# Substitutions in a nanobody against a Comamonas DUF3297 family protein

The starting design was a 117-residue nanobody modelled against a DUF3297 family protein from Comamonas. All structures here were predicted, and every change in binding was computed from them, not measured.

Target sequence: MTQPTERPALPDHLSIDPRSPHFVAAVFEHDVGIRFNGQERQDVEEYCVSEGWVKVPAGKTLDRKGRPLLMKLKGTVEAYYR

Starting design: QVQLQESGGGLVQPGGSLRLSCAASGFTFLVRYMRWYRQAPGEEREFVAFIYVSGDTENYADSVKGRFTISRDNGKNTLYLQMNSLKPEDTAVYFCVALYSITRPSWGQGTQVTVSS

Predicted complex (target, then binder):
């Protein structure tokens, strides 16, 4: 009898980039939400709750691999599963 | 915005195979991950597989591991799910999902897969 897969605890530091040491594949089996300074953001590429920052696209131009230039915004970060 | 269209579903006998396709259009270079999910009647949505669009990293739900293969065609904006050794419990609507970021999915309309004798 197959049991449902449990959601992992959301890590303190998470990156969407699989080459990052902060990539956790199991988290991306689920939908993740991010609040920054109390407001939802839909453009977060990387976050760290304890250090209090997110990385988001710095503009609309992407490189050929679909990666935007990122900027770090410091503030209050909350990560949760939707 | 990315638009997703699944195809390749149908009726198949147990032990059979199907290959699902998901054609992506629009601003496809924004996409970082693509995923397959499925939903059986009366059930919650279940994760099936994901792949990073560069093609290097993939992962599968335990229930399909070894039977399903997620892949992406070089130079095309198309995601595939090769489904082998199909079982009645694989019956579901299969959805393609594209992610731009950690939080921002785009969903397809779904394609029905029915496995029955």
């Amino acid at each position: 009898m197959t049991q449902p897969t449990e959601r992992p605890a959301l890590p303190d530091h998470l990156s969407i980039d699989p080459r990052s040491p902060h990539f956790v594949a199991a988290v991306f089996e689920h939908d993740v939400g991010i609040r920054f300074n109390g407001q939802e953001r839909q453009d977060v590429e990387e976050y760290c709750v304890s250090e209090g920052w997110v990385k988001v696209p710095a503009g609309k131009t992407l490189d050929r691999k679909g990666r935007p230039l990122l900027m770090k915004l410091k503030g209050t970060v909350e990560a949760y599963y939707r | 915005q990315v638009q997703l269209q699944e195809s390749g579903g149908g009726l198949v006998q147990p032990g059979g195979s199907l290959r699902l396709s998901c054609a992506a259009s629009g601003f496809t270079f924004l996409v970082r991950y693509m995923r397959w999910y499925r939903q059986a009647p009366g059930e919650e949505r279940e994760f099936v597989a994901f792949i990073y669009v560069s093609g290097d990293t993939e992962n599968y739900a335990d229930s399909v591991k070894g039977r399903f293969t997620i892949s992406r065609d070089n130079g095309k904006n198309t995601l595939y799910l090769q489904m082998n050794s199909l079982k009645p419990e694989d019956t579901a609507v299969y959805f393609c999902v594209a992610l731009y970021s950690i939080t921002r999915p785009s969903w397809g309309q779904g394609t029905q897969v029915t496995v029955s004798s």

Numbering is sequential along each chain, not an antibody scheme, and residues are the binder's unless labelled as the target's.

In CDR3, I102 nestled among target L14, F28, V32, V44, E45 and Y47, making a backbone hydrogen bond with target V44, while T103 lay against target V32, G33 and I34. In CDR1, R32 and R35 formed salt bridges with target E45 and D31, respectively, and Y33 covered target I16, F23 and F28. CDR2 and the framework met target P18, A25 and E29.

## S101->R and I102->V

This CDR3 pair gave a predicted loss. S101 had hydrogen-bonded to the backbone of target Q42, beside the hydrophobic contacts of I102. The variant could not be placed reliably, leaving the cause unresolved.

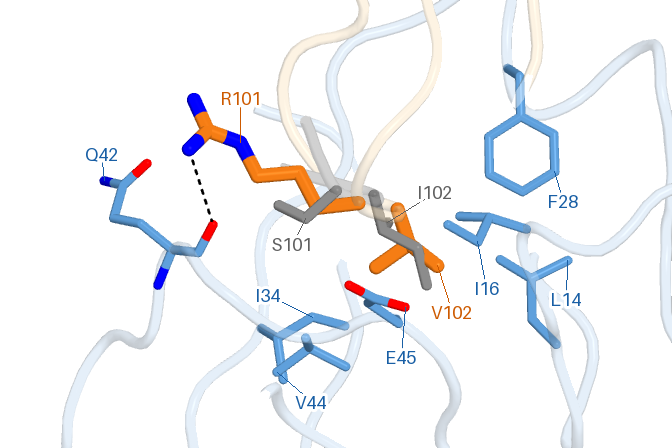
I102->V and S101->R near target F28, Q42 and V44, with old side chains gray, new ones orange and target residues blue. Each close-up shows one of several predicted models, with close polar atoms joined by dashes; the discussion ignores those that don't recur across predictions.

## F29->Y, T57->R and Y100->Q

The predicted effect was neutral. Y29 in CDR1 reached target L62, but R57 found no stable partner and Q100, like the tyrosine, only grazed target I16 and E45.

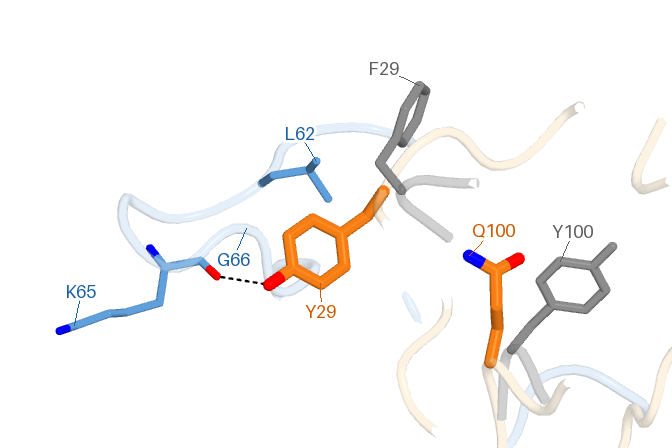
F29->Y and Y100->Q with target L62, K65 and G66.

## F29->Y, Y52->F and T57->E

By the score, this variant roughly matched the incumbent. In a shifted pose, Y29 met target K60 and F52 left target P18, which Y33 and F50 took over. New packing may have offset lost hydrogen bonds to target F28 and E29.

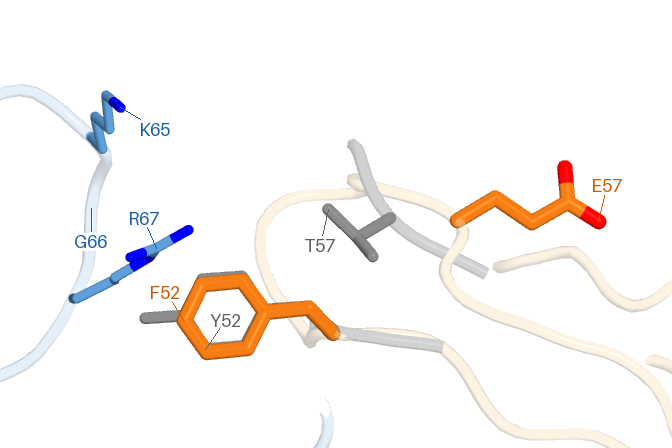
Y52->F and T57->E with target K65, G66 and R67, the old binder overlaid on the new pose.

## Y52->E

The modelled interface improved, and this variant became the incumbent. The CDR2 position traded packing against target P18 for a salt bridge with target R67. The pose moved and backbone hydrogen bonds to target F28 and E29 disappeared, but the new charge pair plausibly outweighed them.

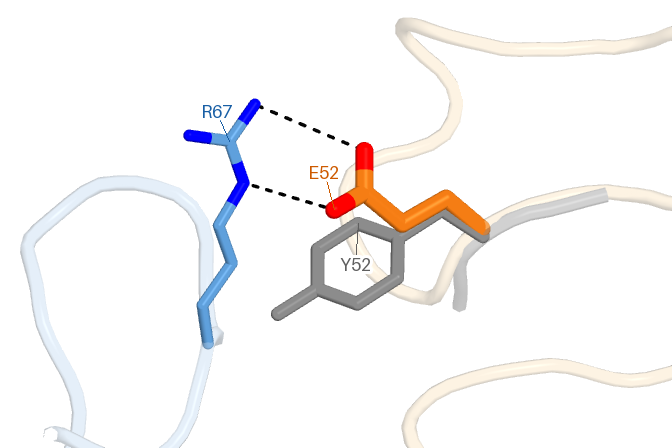
Y52->E beside target R67, the old binder overlaid on the new pose.

## G55->L and R104->S

The result was a poorer predicted binder. G55 in CDR2 had lacked a lasting contact, whereas R104 in CDR3 had rested on target Q42. No dependable pose emerged to explain the loss.

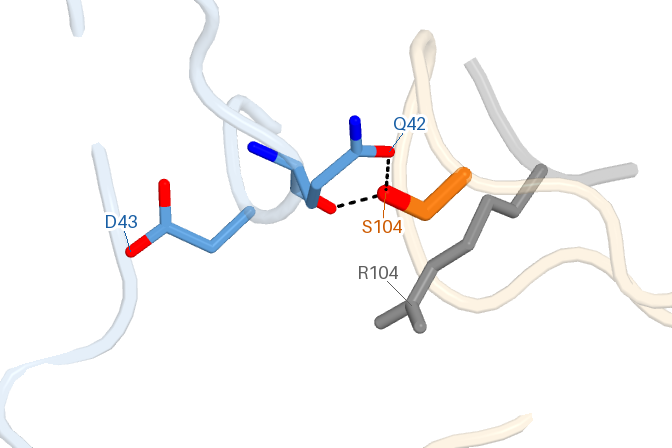
R104->S near target Q42 and D43.

## L30->G and R35->I

These CDR1 substitutions brought a predicted gain, and both were carried forward. L30 had only brushed target G66, so glycine sacrificed little contact. Position 35 switched from target F23 to target P18, whose nonpolar ring suits isoleucine. Either substitution could have been responsible.

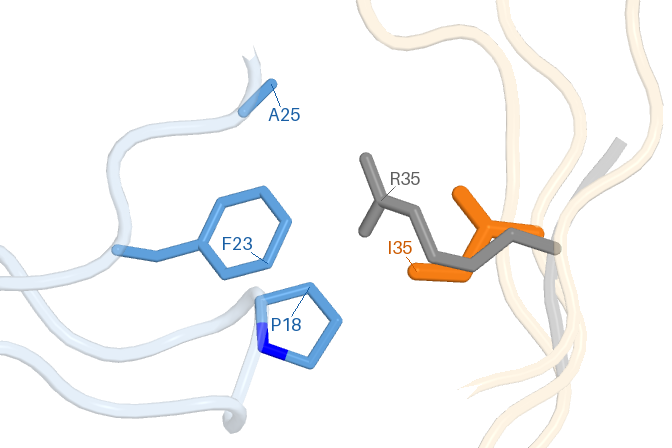
R35->I with target P18, F23 and A25.

## I102->Y, R104->Y and P105->F

A large predicted loss followed. I102 had been closely surrounded, and P105 had leaned on target F28. Aromatic rings may have overcrowded this region, though the variant's placement was too uncertain to tell.

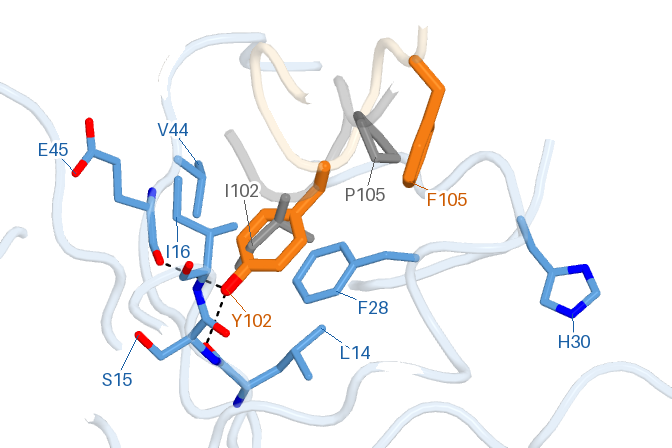
I102->Y and P105->F with target L14, F28 and V44.

## R32->K and I35->R

This variant was far inferior by the score. K32 kept the salt bridge with target E45 but left target I16, and R35 merely skimmed target F28 where isoleucine had packed against target P18. Retaining the charge pair apparently could not make up for lost packing.

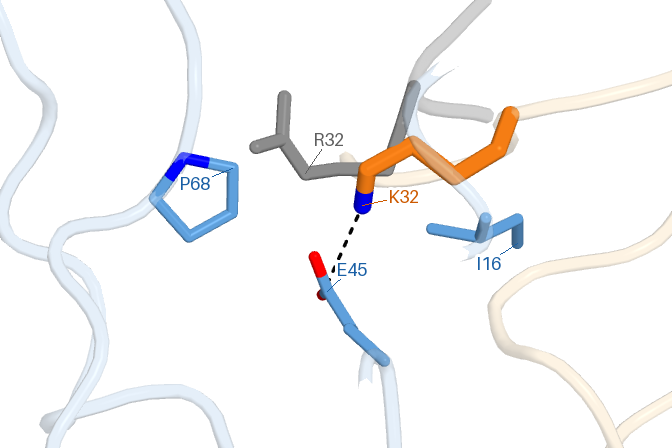
R32->K with target I16, E45 and P68.

## T103->D

The predicted effect was negative. Threonine had packed against target V32, G33 and I34 and hydrogen-bonded to target Q42, while aspartate only lay against that glutamine. A carboxylate is costly to strip of water, and in this pose it seemed to get little in return.

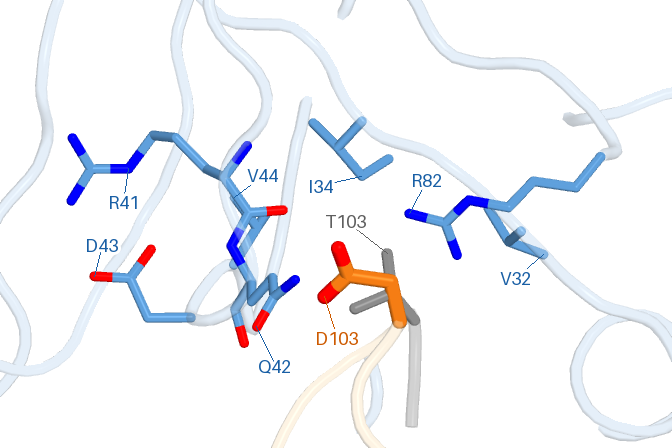
T103->D with target V32, I34 and Q42.

## Y33->I, T103->D and R104->S

The modelled interface deteriorated. I33 reached target F23 but lacked the tyrosine's hydrogen bond to target R19. D103 gained a salt bridge with target R82 yet again lost the packing on target V32 through I34. Position 104 stayed peripheral.

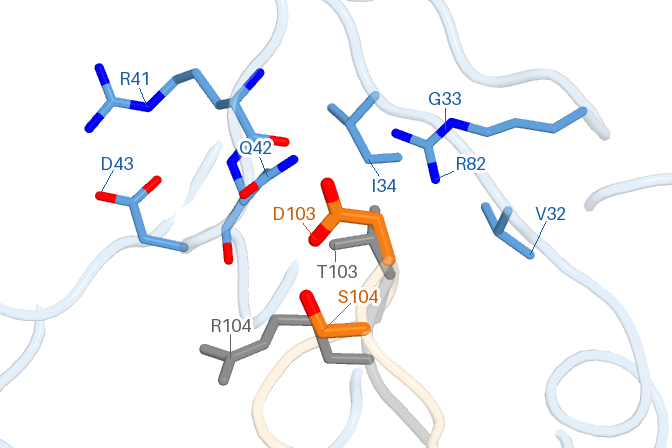
T103->D and R104->S with target I34, Q42 and R82.

## R32->A, S54->Y and S101->H

Together these made a much poorer predicted binder. Alanine gave up the salt bridge with target E45 and the surrounding packing. Y54 and H101 lost the serines' hydrogen bonds to the backbones of target G66 and Q42, and E52 parted from target R67. The cost was probably shared among these polar contacts.

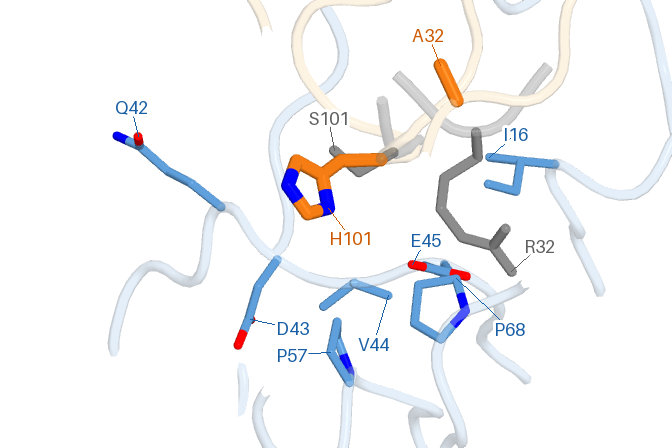
S101->H and R32->A with target Q42, E45 and P68.

## Y100->L, S101->K and I102->V

The predicted effect was strongly negative. L100 remained marginal and K101 preserved the hydrogen bond to target Q42. The shorter V102 no longer reached target V32, E46 or Y47, suggesting an underfilled pocket, although valine was not tested alone.

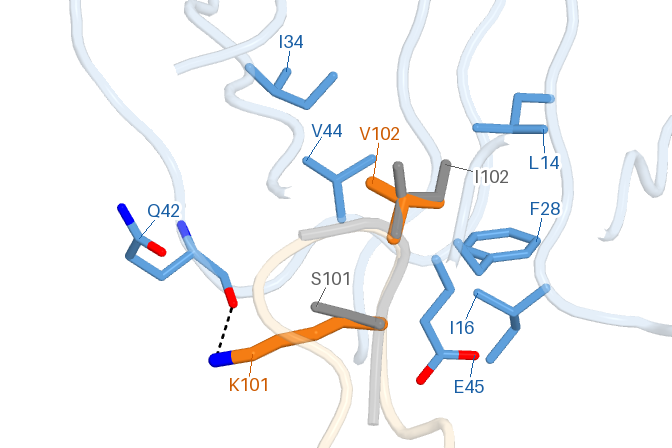
I102->V and S101->K with target L14, F28 and Q42.

## R32->M, F50->G and L99->K

The modelled interface deteriorated sharply. The pose shifted, salt bridges to target E45 and R67 broke, and G50 lost the ring's packing against target P18 and R19. K99 introduced a charge where leucine had met target F23 and F28, probably a poor match for that nonpolar surface.

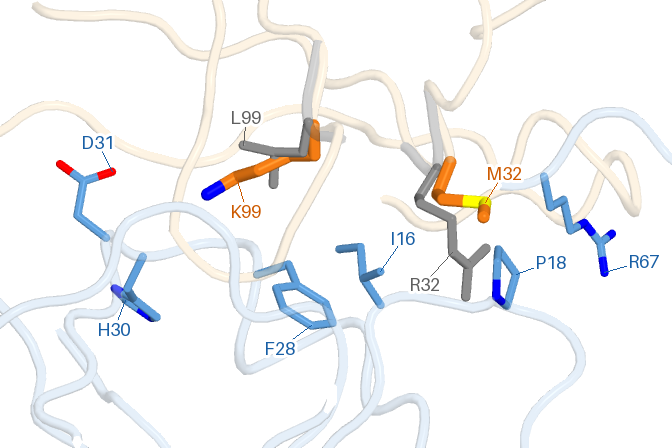
R32->M and L99->K with target I16, F28 and R67, the old binder overlaid on the new pose.

## Y33->I, G55->L and T103->D

This combination produced a large predicted gain and became the incumbent. The binder settled into a different pose, with I33 against target F23 and F28 and L55 against target P18 and R19. D103 now hydrogen-bonded to the backbone of target Q42, D43 and V44, and through its own backbone to target R82, despite the nearby negative charge of target D43.

Each substitution had appeared earlier in an inferior variant, so the benefit seemed to depend on context. The new hydrophobic contacts may have favored a pose in which aspartate could satisfy its hydrogen bonding.

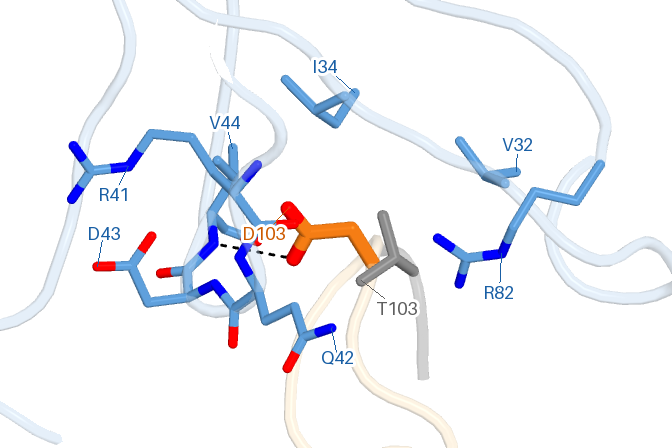
T103->D with target Q42, D43, V44 and R82.

## I102->F

Phenylalanine alone caused a large predicted loss. It touched the same target residues as isoleucine, but I33 came away from target F23 and F28. The larger ring may have fitted only at the expense of neighboring packing.

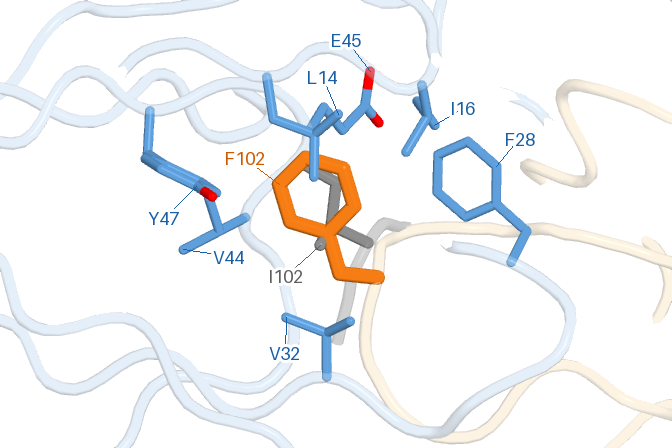
I102->F with target L14, F28, V44 and Y47.

## F29->I, L99->I and D103->P

The variant was far inferior to the incumbent by the score. In an altered pose, I29 lost target L62 and G66, while I99 kept leucine's partners. Proline, with neither a carboxylate nor a backbone NH, made none of the hydrogen bonds of D103.

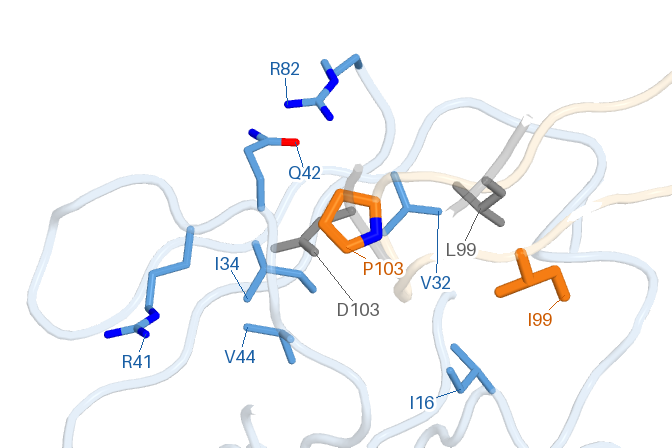
D103->P and L99->I with target I16, I34, Q42 and V44.

## D103->M

Methionine made a much poorer predicted binder. It still packed against target I34, Q42 and V44, but the hydrogen bonds were gone. This single substitution suggested that polar bonding mattered more here than relief of the repulsion from target D43.

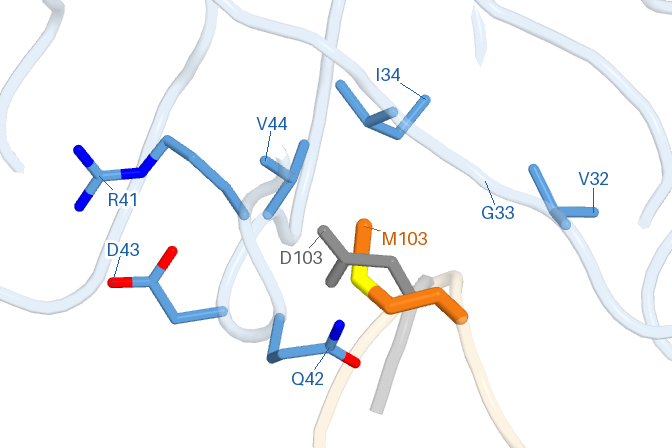
D103->M with target I34, Q42, D43 and V44.

## R32->K, I35->R and D103->S

The predicted loss was large. K32 held its salt bridge with target E45, and R35 added one with target D31. S103 bonded to the backbone of target R41 in place of aspartate's wider network, and packing on target F23 and F28 thinned. The added charge pair apparently did not compensate.

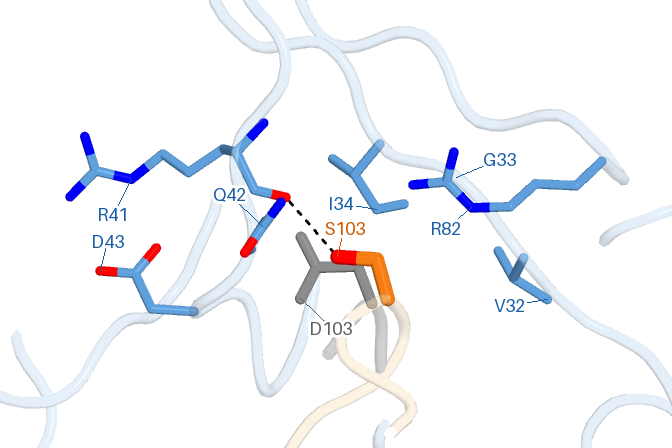
D103->S with target G33, I34, R41 and Q42.

## The resulting design

The best design carried L30->G, Y33->I, R35->I, Y52->E, G55->L and T103->D, and was a far better predicted binder than the start, with a confidently modelled interface.

Final design: QVQLQESGGGLVQPGGSLRLSCAASGFTFGVRIMIWYRQAPGEEREFVAFIEVSLDTENYADSVKGRFTISRDNGKNTLYLQMNSLKPEDTAVYFCVALYSIDRPSWGQGTQVTVSS

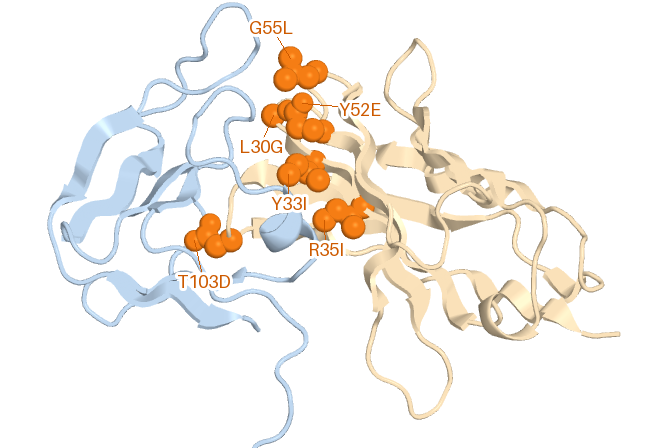
The whole final complex, with the target pale blue, the binder pale orange and side chains that differ from the start as orange spheres.

## What this target wants from a binder

The predictions favored a CDR3 anchored by isoleucine at 102, in the pocket lined by target L14, F28, V32, I34, V44 and Y47. Beside it they favored aspartate at 103, bonded to the backbone of target Q42 through V44, but only when accompanied by both I33 and L55. Those aliphatic side chains, with L99, covered the target surface formed by I16, P18, R19, F23 and F28.

Every improved design kept R32, which combined a salt bridge to target E45 with packing. Glutamate at 52 gave a predicted gain alone, although its bridge to target R67 was absent from the final pose. Positions 57 and 100 appeared more tolerant.

The predictions argued against resizing I102 or removing the hydrogen bonds of D103 once they had formed. Variants that replaced R32, returned arginine to 35 or put a charge at 99 also fared badly, though those substitutions were only tried alongside others.